Edits to a nanobody against a MoaD/ThiS family protein

The target was a MoaD/ThiS family protein from Bacteroidota: MKVQVFAVLKDHFDKEFEVHANISNAQELKNFLIQSRPETKNILNNCRFAVDDEFVEMNFKLKIDDTIAIIPPSSGG

The starting nanobody, numbered sequentially along its chain, was: DVQLVESGGGSVQAGGSLRLSCAASGRGFTIRFMAWFRQAPGKEREFVVAITGKSGSASYADSVKGRFTISVDNAKDTVYLQMNSLKPEDTAVYYCAALALREDTGISEDYWGLGTQVTVSS

This is the structural model for those sequences.
Amino acid sequence: MKVQVFAVLKDHFDKEFEVHANISNAQELKNFLIQSRPETKNILNNCRFAVDDEFVEMNFKLKIDDTIAIIPPSSGG
Amino acid sequence: DVQLVESGGGSVQAGGSLRLSCAASGRGFTIRFMAWFRQAPGKEREFVVAITGKSGSASYADSVKGRFTISVDNAKDTVYLQMNSLKPEDTAVYYCAALALREDTGISEDYWGLGTQVTVSS
């Protein structure tokens, strides 16, 4: 699945990247990213997740071909 | 580039209402999301609300649910934030932001306005 990050998250992740792990929902994706970059825990816990430019709840089922946008609560800069 | 201009800020008494506007302009972009953020003195900027350009669905911060309503005028590329039942803790600079796709590159970027002051007196 493809992940796009914005604003302050670009200080911690590439702007756009692939996730190849077995991830079933938005919560699991958030947990995976926090494990990858533990310093982002507070930022990611306050982010909004969108799939196909629609906001989703944390239990939203993700598909292998999904593109997920992660919109942080604040600008880093 | 997308240009964002906020207006409608001001001073009100607690319990009052204000309506903020954010006008987006530019060519060669598709607006994916429009959002409001706010920053109170001595605090980090925080998310208030976002609305999708695709469907017009919105996601609100818990602290403003039921009091604030976002809406869009599609004809003017303008979003509005209706703020009711205002509290002193709503005092902040309110920033409009957009996530827009550049049509020539296919790359999306975030754009920010300069902000508008909202002051709520007790």

All structures and binding outcomes here were computed, and none was measured.

With asparagine in place of Ser59 in the binder's CDR2, predicted binding was about the same as for the starting design. Neither could be placed reliably on the target, so there were no contacts to compare. The starting design remained the reference, the best design so far, from which the next mutant was made.

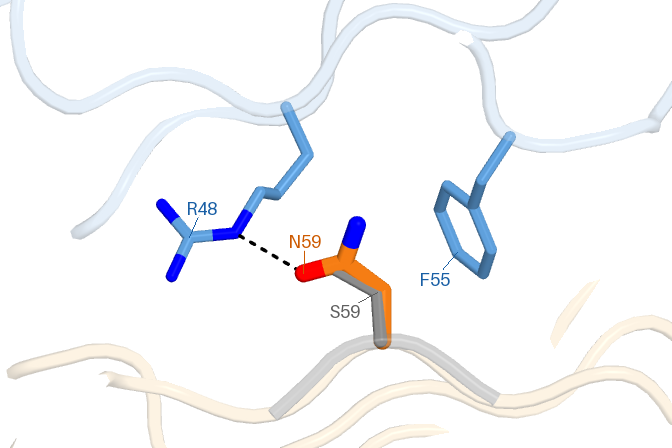
Asparagine (new, orange) in place of binder Ser59 (old, gray), with target Arg48 and Phe55 (blue). These views use one predicted model apiece and draw its polar contacts as dashes; a bond that most other predictions lack is treated as absent in the text.

With serine in place of Ala50 in CDR2 and glutamine in place of Glu109 in CDR3, predicted binding weakened. The pair added a hydroxyl and removed a negative charge, but without a trustworthy complex the loss could not be traced to either.

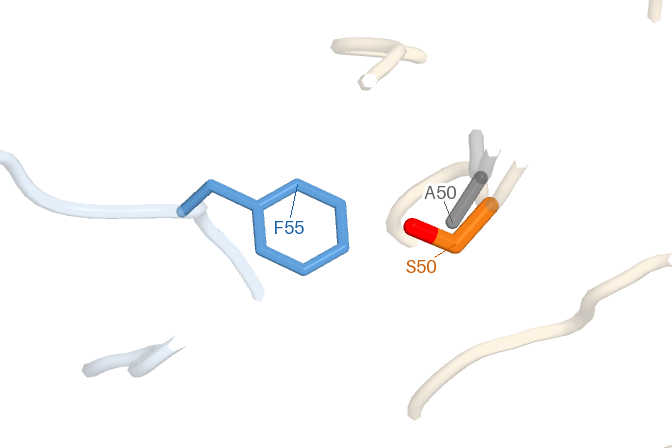
Serine in place of binder Ala50, with target Phe55.

Leucine in place of both Phe33 in CDR1 and Ile107 in CDR3 seemed to leave predicted affinity far higher. The binder now had a well-defined position, with its Leu33 against target Ile71 and its Leu107 just grazing target Glu16. A smaller, more flexible hydrophobic side chain may have fitted beside Ile71 better than a ring, but neither edit was tested alone. This mutant became the reference.

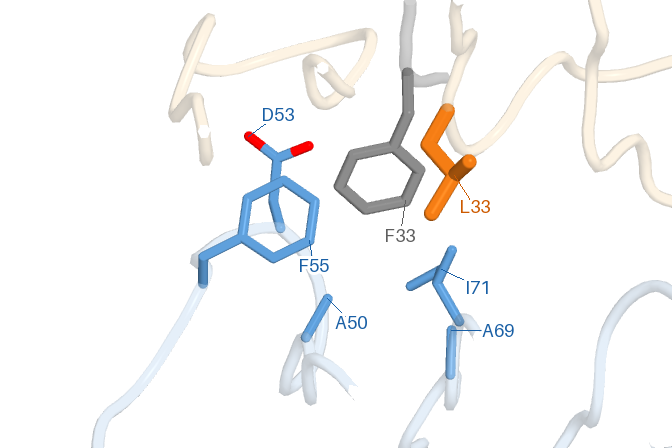
Leucine in place of binder Phe33, with target Ala50, Phe55, Ala69 and Ile71.

With threonine in place of Ala58 in CDR2, modelled binding was about the same as for the reference. Both residues only brushed target Phe55, so the added hydroxyl and methyl apparently had little to engage. The edit was not kept.

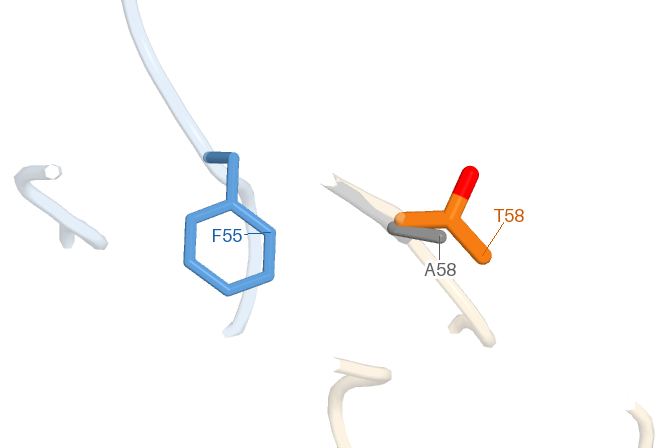
Threonine in place of binder Ala58, with target Phe55.

With threonine in place of Ser55 and proline in place of Ser57, both in CDR2, predicted binding weakened sharply. Ser55 had hydrogen-bonded to target Asp53 through backbone and side chain, while Ser57 had rested against target Glu54 and bonded to the backbone of target Phe55. Thr55 made no lasting contact, Pro57 scarcely reached Phe55, and binder Arg32 lost its hold on target Ala50 and Asp52. Branching, proline's rigidity or both may have distorted the loop, and the serines stayed.

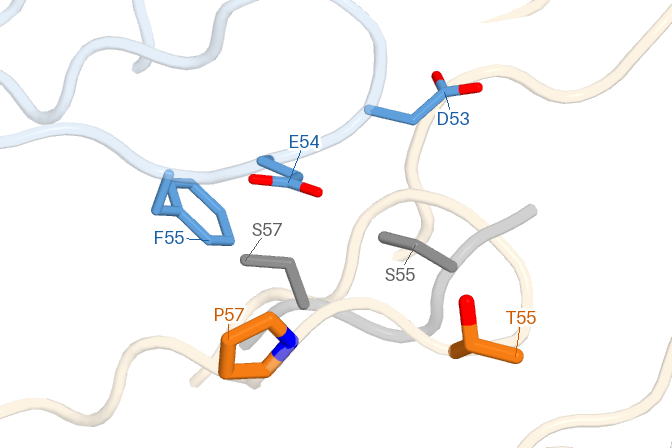
Threonine and proline in place of binder Ser55 and Ser57, with target Asp53, Glu54 and Phe55.

Phenylalanine in place of Ser55 in CDR2, together with arginine in place of Ser108 in CDR3, appeared to leave computed affinity far lower. Ser55 had bonded to target Asp53, and Ser108 had lain against target Gln4 with its backbone bonded to target Glu16. The mutant had no dependable placement and was dropped. Perhaps one or both of these polar sites lacked room for a large side chain.

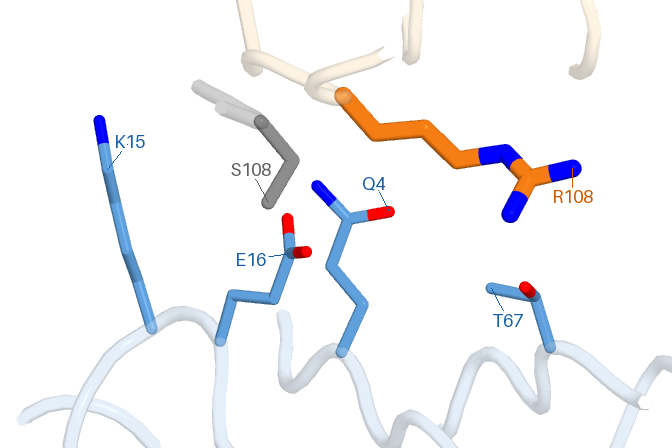
Arginine in place of binder Ser108, with target Gln4, Lys15, Glu16 and Thr67.

With isoleucine in place of Leu99 in CDR3, predicted binding was much weaker than for the reference. Both isomers lay against target Phe6, and binder Leu33 even gained contact with target Phe55. However, binder Arg32 lost its bonds to the backbone of target Ala50 and Thr67 and its packing against target Asp52. Branching nearer the backbone may have shifted how the binder sat, and leucine was retained.

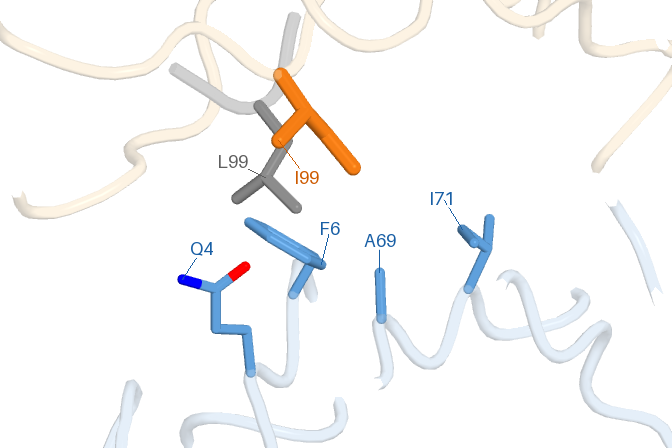
Isoleucine in place of binder Leu99, with target Gln4, Phe6, Ala69 and Ile71.

With tyrosine in place of Asp110 in CDR3, modelled binding weakened greatly. The aspartate had sat against target Phe6 and formed a salt bridge with target Lys10, whereas the mutant gave no convincing complex. Tyrosine both removed the charge and added a bulky ring, and either could have mattered. It was not kept.

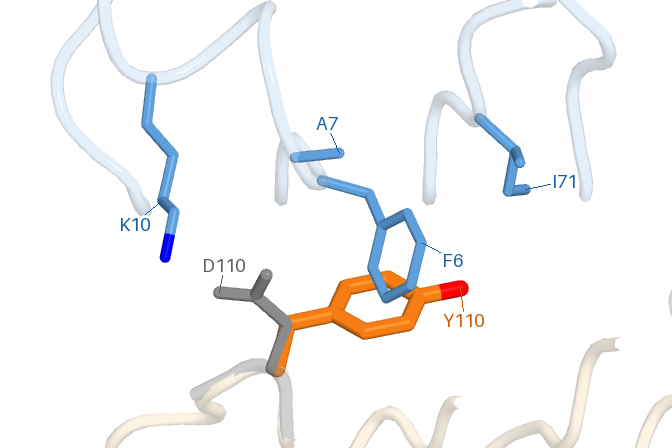
Tyrosine in place of binder Asp110, overlaid on the reference pose, with target Phe6, Ala7, Lys10 and Ile71.

Proline in place of Leu99 in CDR3 seemed to leave predicted affinity lower. Proline still met target Phe6, and binder Asp110 gained a hydrogen bond to the backbone of target Ala7, but binder Arg32 let go of target Ala50 and Asp52. As with isoleucine, the lost contacts lay elsewhere, suggesting that leucine helped set the geometry of the wider interface. The reference was unchanged.

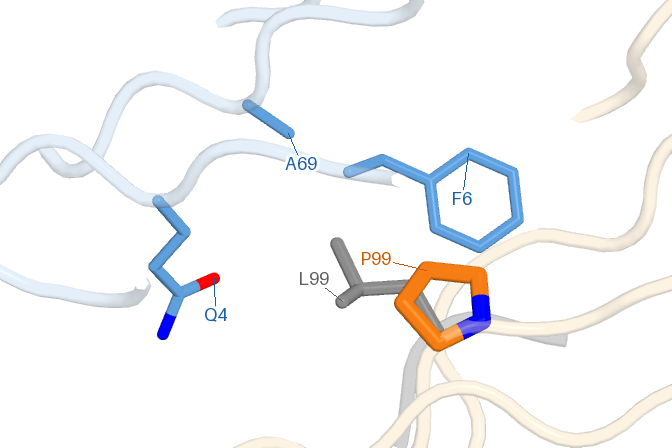
Proline in place of binder Leu99, with target Gln4, Phe6 and Ala69.

With tryptophan in place of Ser59 in CDR2, computed binding was far weaker than for the reference. Serine had hydrogen-bonded to target Arg48 and nestled against both that residue and target Phe55. The mutant could not be positioned with confidence and was discarded. An indole was probably too large for the space.

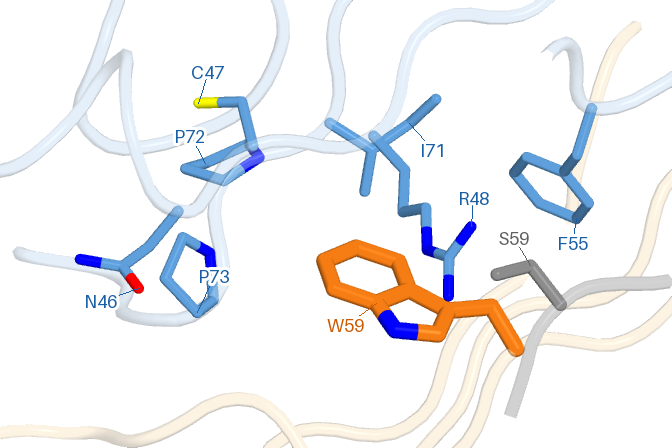
Tryptophan in place of binder Ser59, with target Arg48, Phe55, Ile71 and Pro73.

With lysine in place of both Arg32 in CDR1 and Thr52 in CDR2, predicted binding fell steeply. Arg32 had hydrogen-bonded to target Gln4 and the backbone of target Ala50, Asp52 and Thr67, while Thr52 had bonded to target Asp53 and touched target Phe55. No reliable complex remained, despite the nearby acidic residues. Lysine cannot reproduce arginine's fan of hydrogen bonds and is much longer than threonine, so either edit could have been responsible. Both were dropped.

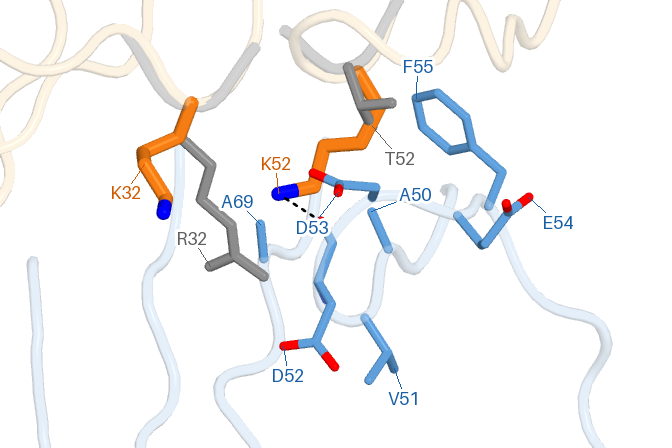
Lysines in place of binder Arg32 and Thr52, with target Ala50 through Phe55 and Ala69.

Glutamate in place of Ser59 in CDR2 appeared to leave modelled affinity lower. It still leaned on target Arg48 and Phe55, but the hydrogen bond to Arg48 disappeared and no salt bridge replaced it. The longer side chain presumably held its charge in an unhelpful position, and serine stayed.

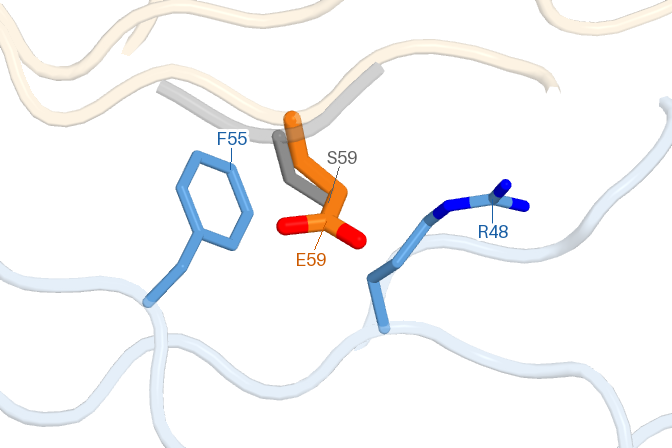
Glutamate in place of binder Ser59, with target Arg48 and Phe55.

With glutamine in place of Ser59, predicted binding was weaker than for the reference. Again the packing survived without the bond to target Arg48. The backbones of binder Lys54 and Ser55 also lost bonds to target Asp53, although Ser55 now pressed against it. Since the neutral amide fared poorly too, length seemed a likelier problem than charge. The edit was set aside.

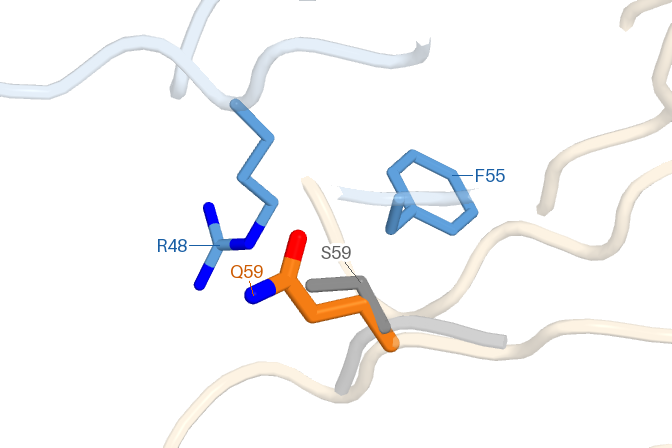
Glutamine in place of binder Ser59, with target Arg48 and Phe55.

With valine in place of Ile51 in CDR2, computed binding held steady. Both side chains made only glancing contact with target Phe55, which probably explained why removing a carbon mattered so little. The reference kept isoleucine.

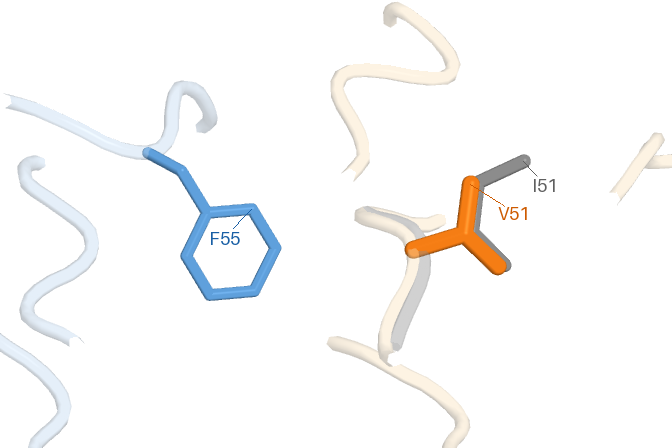
Valine in place of binder Ile51, with target Phe55.

Aspartate in place of Glu109 in CDR3 seemed to leave predicted affinity higher. Glutamate had lain along target Lys15 and formed a salt bridge with it. Aspartate preserved both interactions and added a salt bridge to target Lys10, apparently because the shorter side chain held its carboxylate within reach of both lysines. This mutant became the reference.

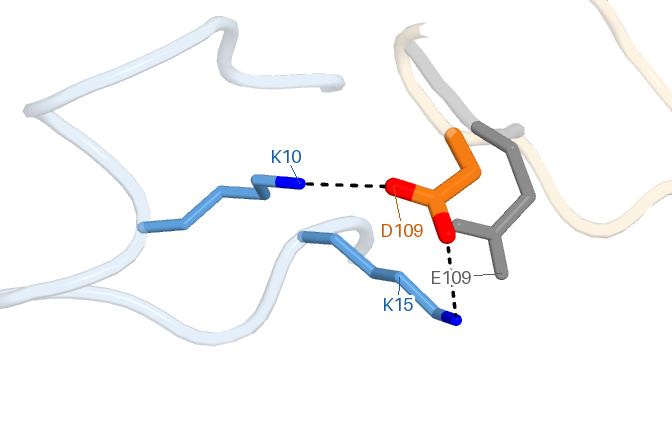
Aspartate in place of binder Glu109, with target Lys10 and Lys15.

With glycine in place of Ser59 in CDR2 and valine in place of Leu99 in CDR3, modelled binding was far weaker than for the new reference. The mutant had no well-defined position and was dropped. Glycine lacked the hydroxyl that had bonded to target Arg48, and valine offered less reach toward target Phe6, but their effects could not be separated.

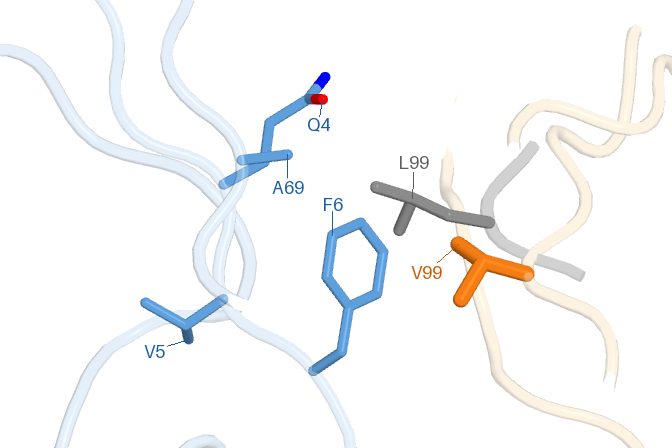
Valine in place of binder Leu99, with target Gln4, Val5, Phe6 and Ala69.

With methionine in place of Thr52 in CDR2 and asparagine in place of Asp110 in CDR3, predicted binding held steady. Methionine gave up a bond to the backbone of target Asp53 but extended the packing to target Ala50. Asparagine traded the salt bridge with target Lys10 for bonds to the backbone of target Val5 and Ala7. Elsewhere in the binder, Leu99 and Trp112 gained packing while Lys54 and Ser57 lost hydrogen bonds. Gains and losses may have cancelled, and neither edit was kept.

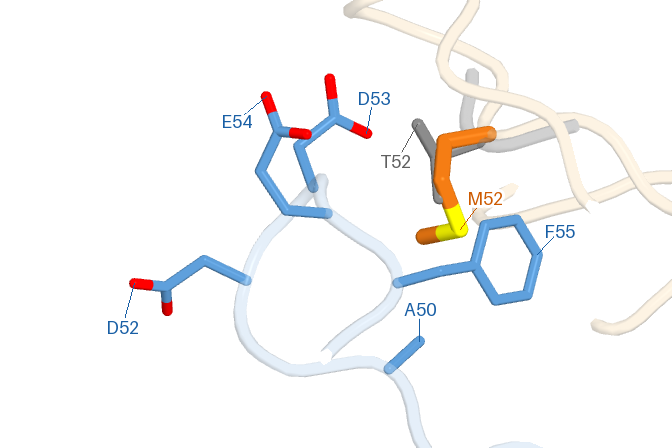
Methionine in place of binder Thr52, with target Ala50 and Asp52 through Phe55.

Aspartate in place of Arg32 in CDR1 appeared to leave computed affinity lower. Arginine had bonded to target Gln4 and the backbone of target Asp52 and Thr67, and had rested on target Ala69. Aspartate merely skimmed target Asp53, and binder Ser108 lost its packing against Gln4. A short acid was presumably ill suited to a site lined with backbone carbonyls, so arginine stayed.

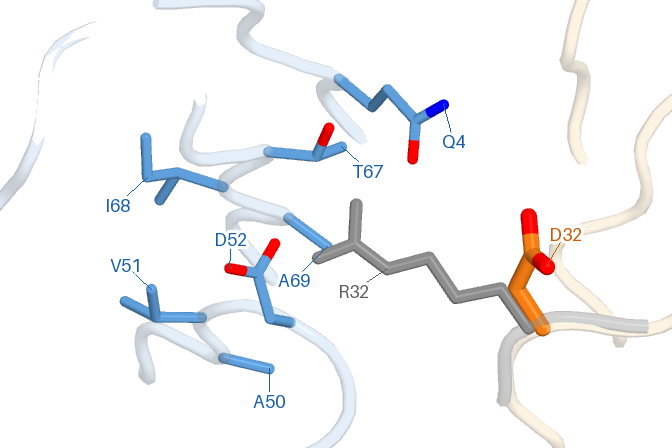
Aspartate in place of binder Arg32, with target Gln4, Ala50, Asp52, Thr67 and Ala69.

With lysine in place of Gly53 in CDR2 and asparagine in place of Gly106 in CDR3, predicted binding was stronger than for the reference. Their own contacts did not explain this: Lys53 lost the glycine's faint contact with target Asp53, and Asn106 only grazed target Glu16, as glycine had. Binder Asp110 did gain a bond to the backbone of target Ala7. Stiffer loops or added positive charge near the target's acidic loop might have helped. Both edits were kept.

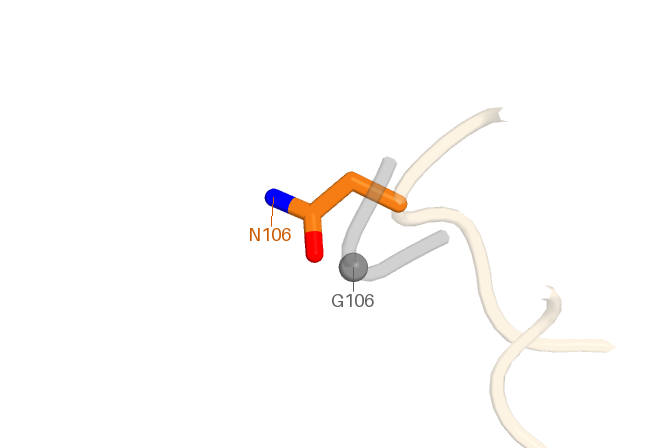
Asparagine in place of binder Gly106, with no target residue near enough to draw.

That mutant was the best design overall: DVQLVESGGGSVQAGGSLRLSCAASGRGFTIRLMAWFRQAPGKEREFVVAITKKSGSASYADSVKGRFTISVDNAKDTVYLQMNSLKPEDTAVYYCAALALREDTNLSDDYWGLGTQVTVSS

It carried Leu33, Lys53, Asn106, Leu107 and Asp109, formed a confidently modelled complex, and was predicted to bind far better than the starting nanobody.

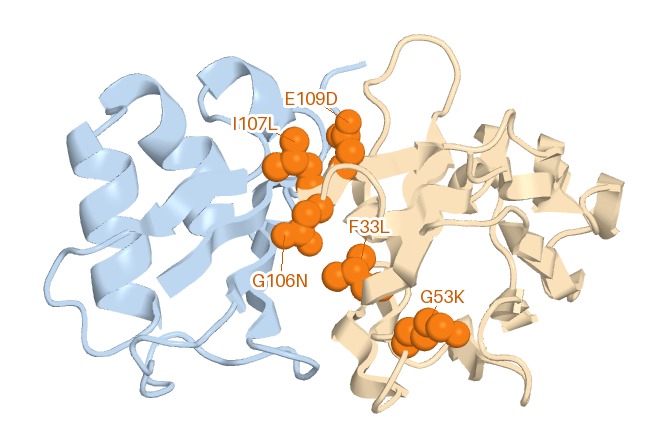
The final complex, with the target pale blue, the binder pale orange and the side chains changed from the start as orange spheres.

Taken together, the predictions favored a binder that covered the target's hydrophobic strand residues closely, with binder Leu33 on target Ile71 and binder Leu99 on target Phe6. The unedited framework residues Phe37, Phe47 and Trp112 extended that cover to the target's C-terminal tail. The predictions also favored arginine at binder position 32 to reach the target's backbone, and small hydrogen-bonding side chains around the edge: binder Ser55 and Ser57 along target Asp53 to Phe55, binder Ser59 at target Arg48, and binder Ser108 at target Gln4 and Glu16. Target Lys10 and Lys15 were best met by a short acid at binder position 109, supported by binder Asp110, although asparagine at 110 was tolerated alongside methionine at 52.

On the binder, the predictions argued against tryptophan, glutamate or glutamine at 59, reshaping Leu99, reversing the charge at 32, and tyrosine at 110. Bulkier or more rigid replacements for the serines at 55, 57 and 108 were also disfavored, though tested only in pairs. Conservative edits at 51 and 58, which hardly met the target, made little predicted difference.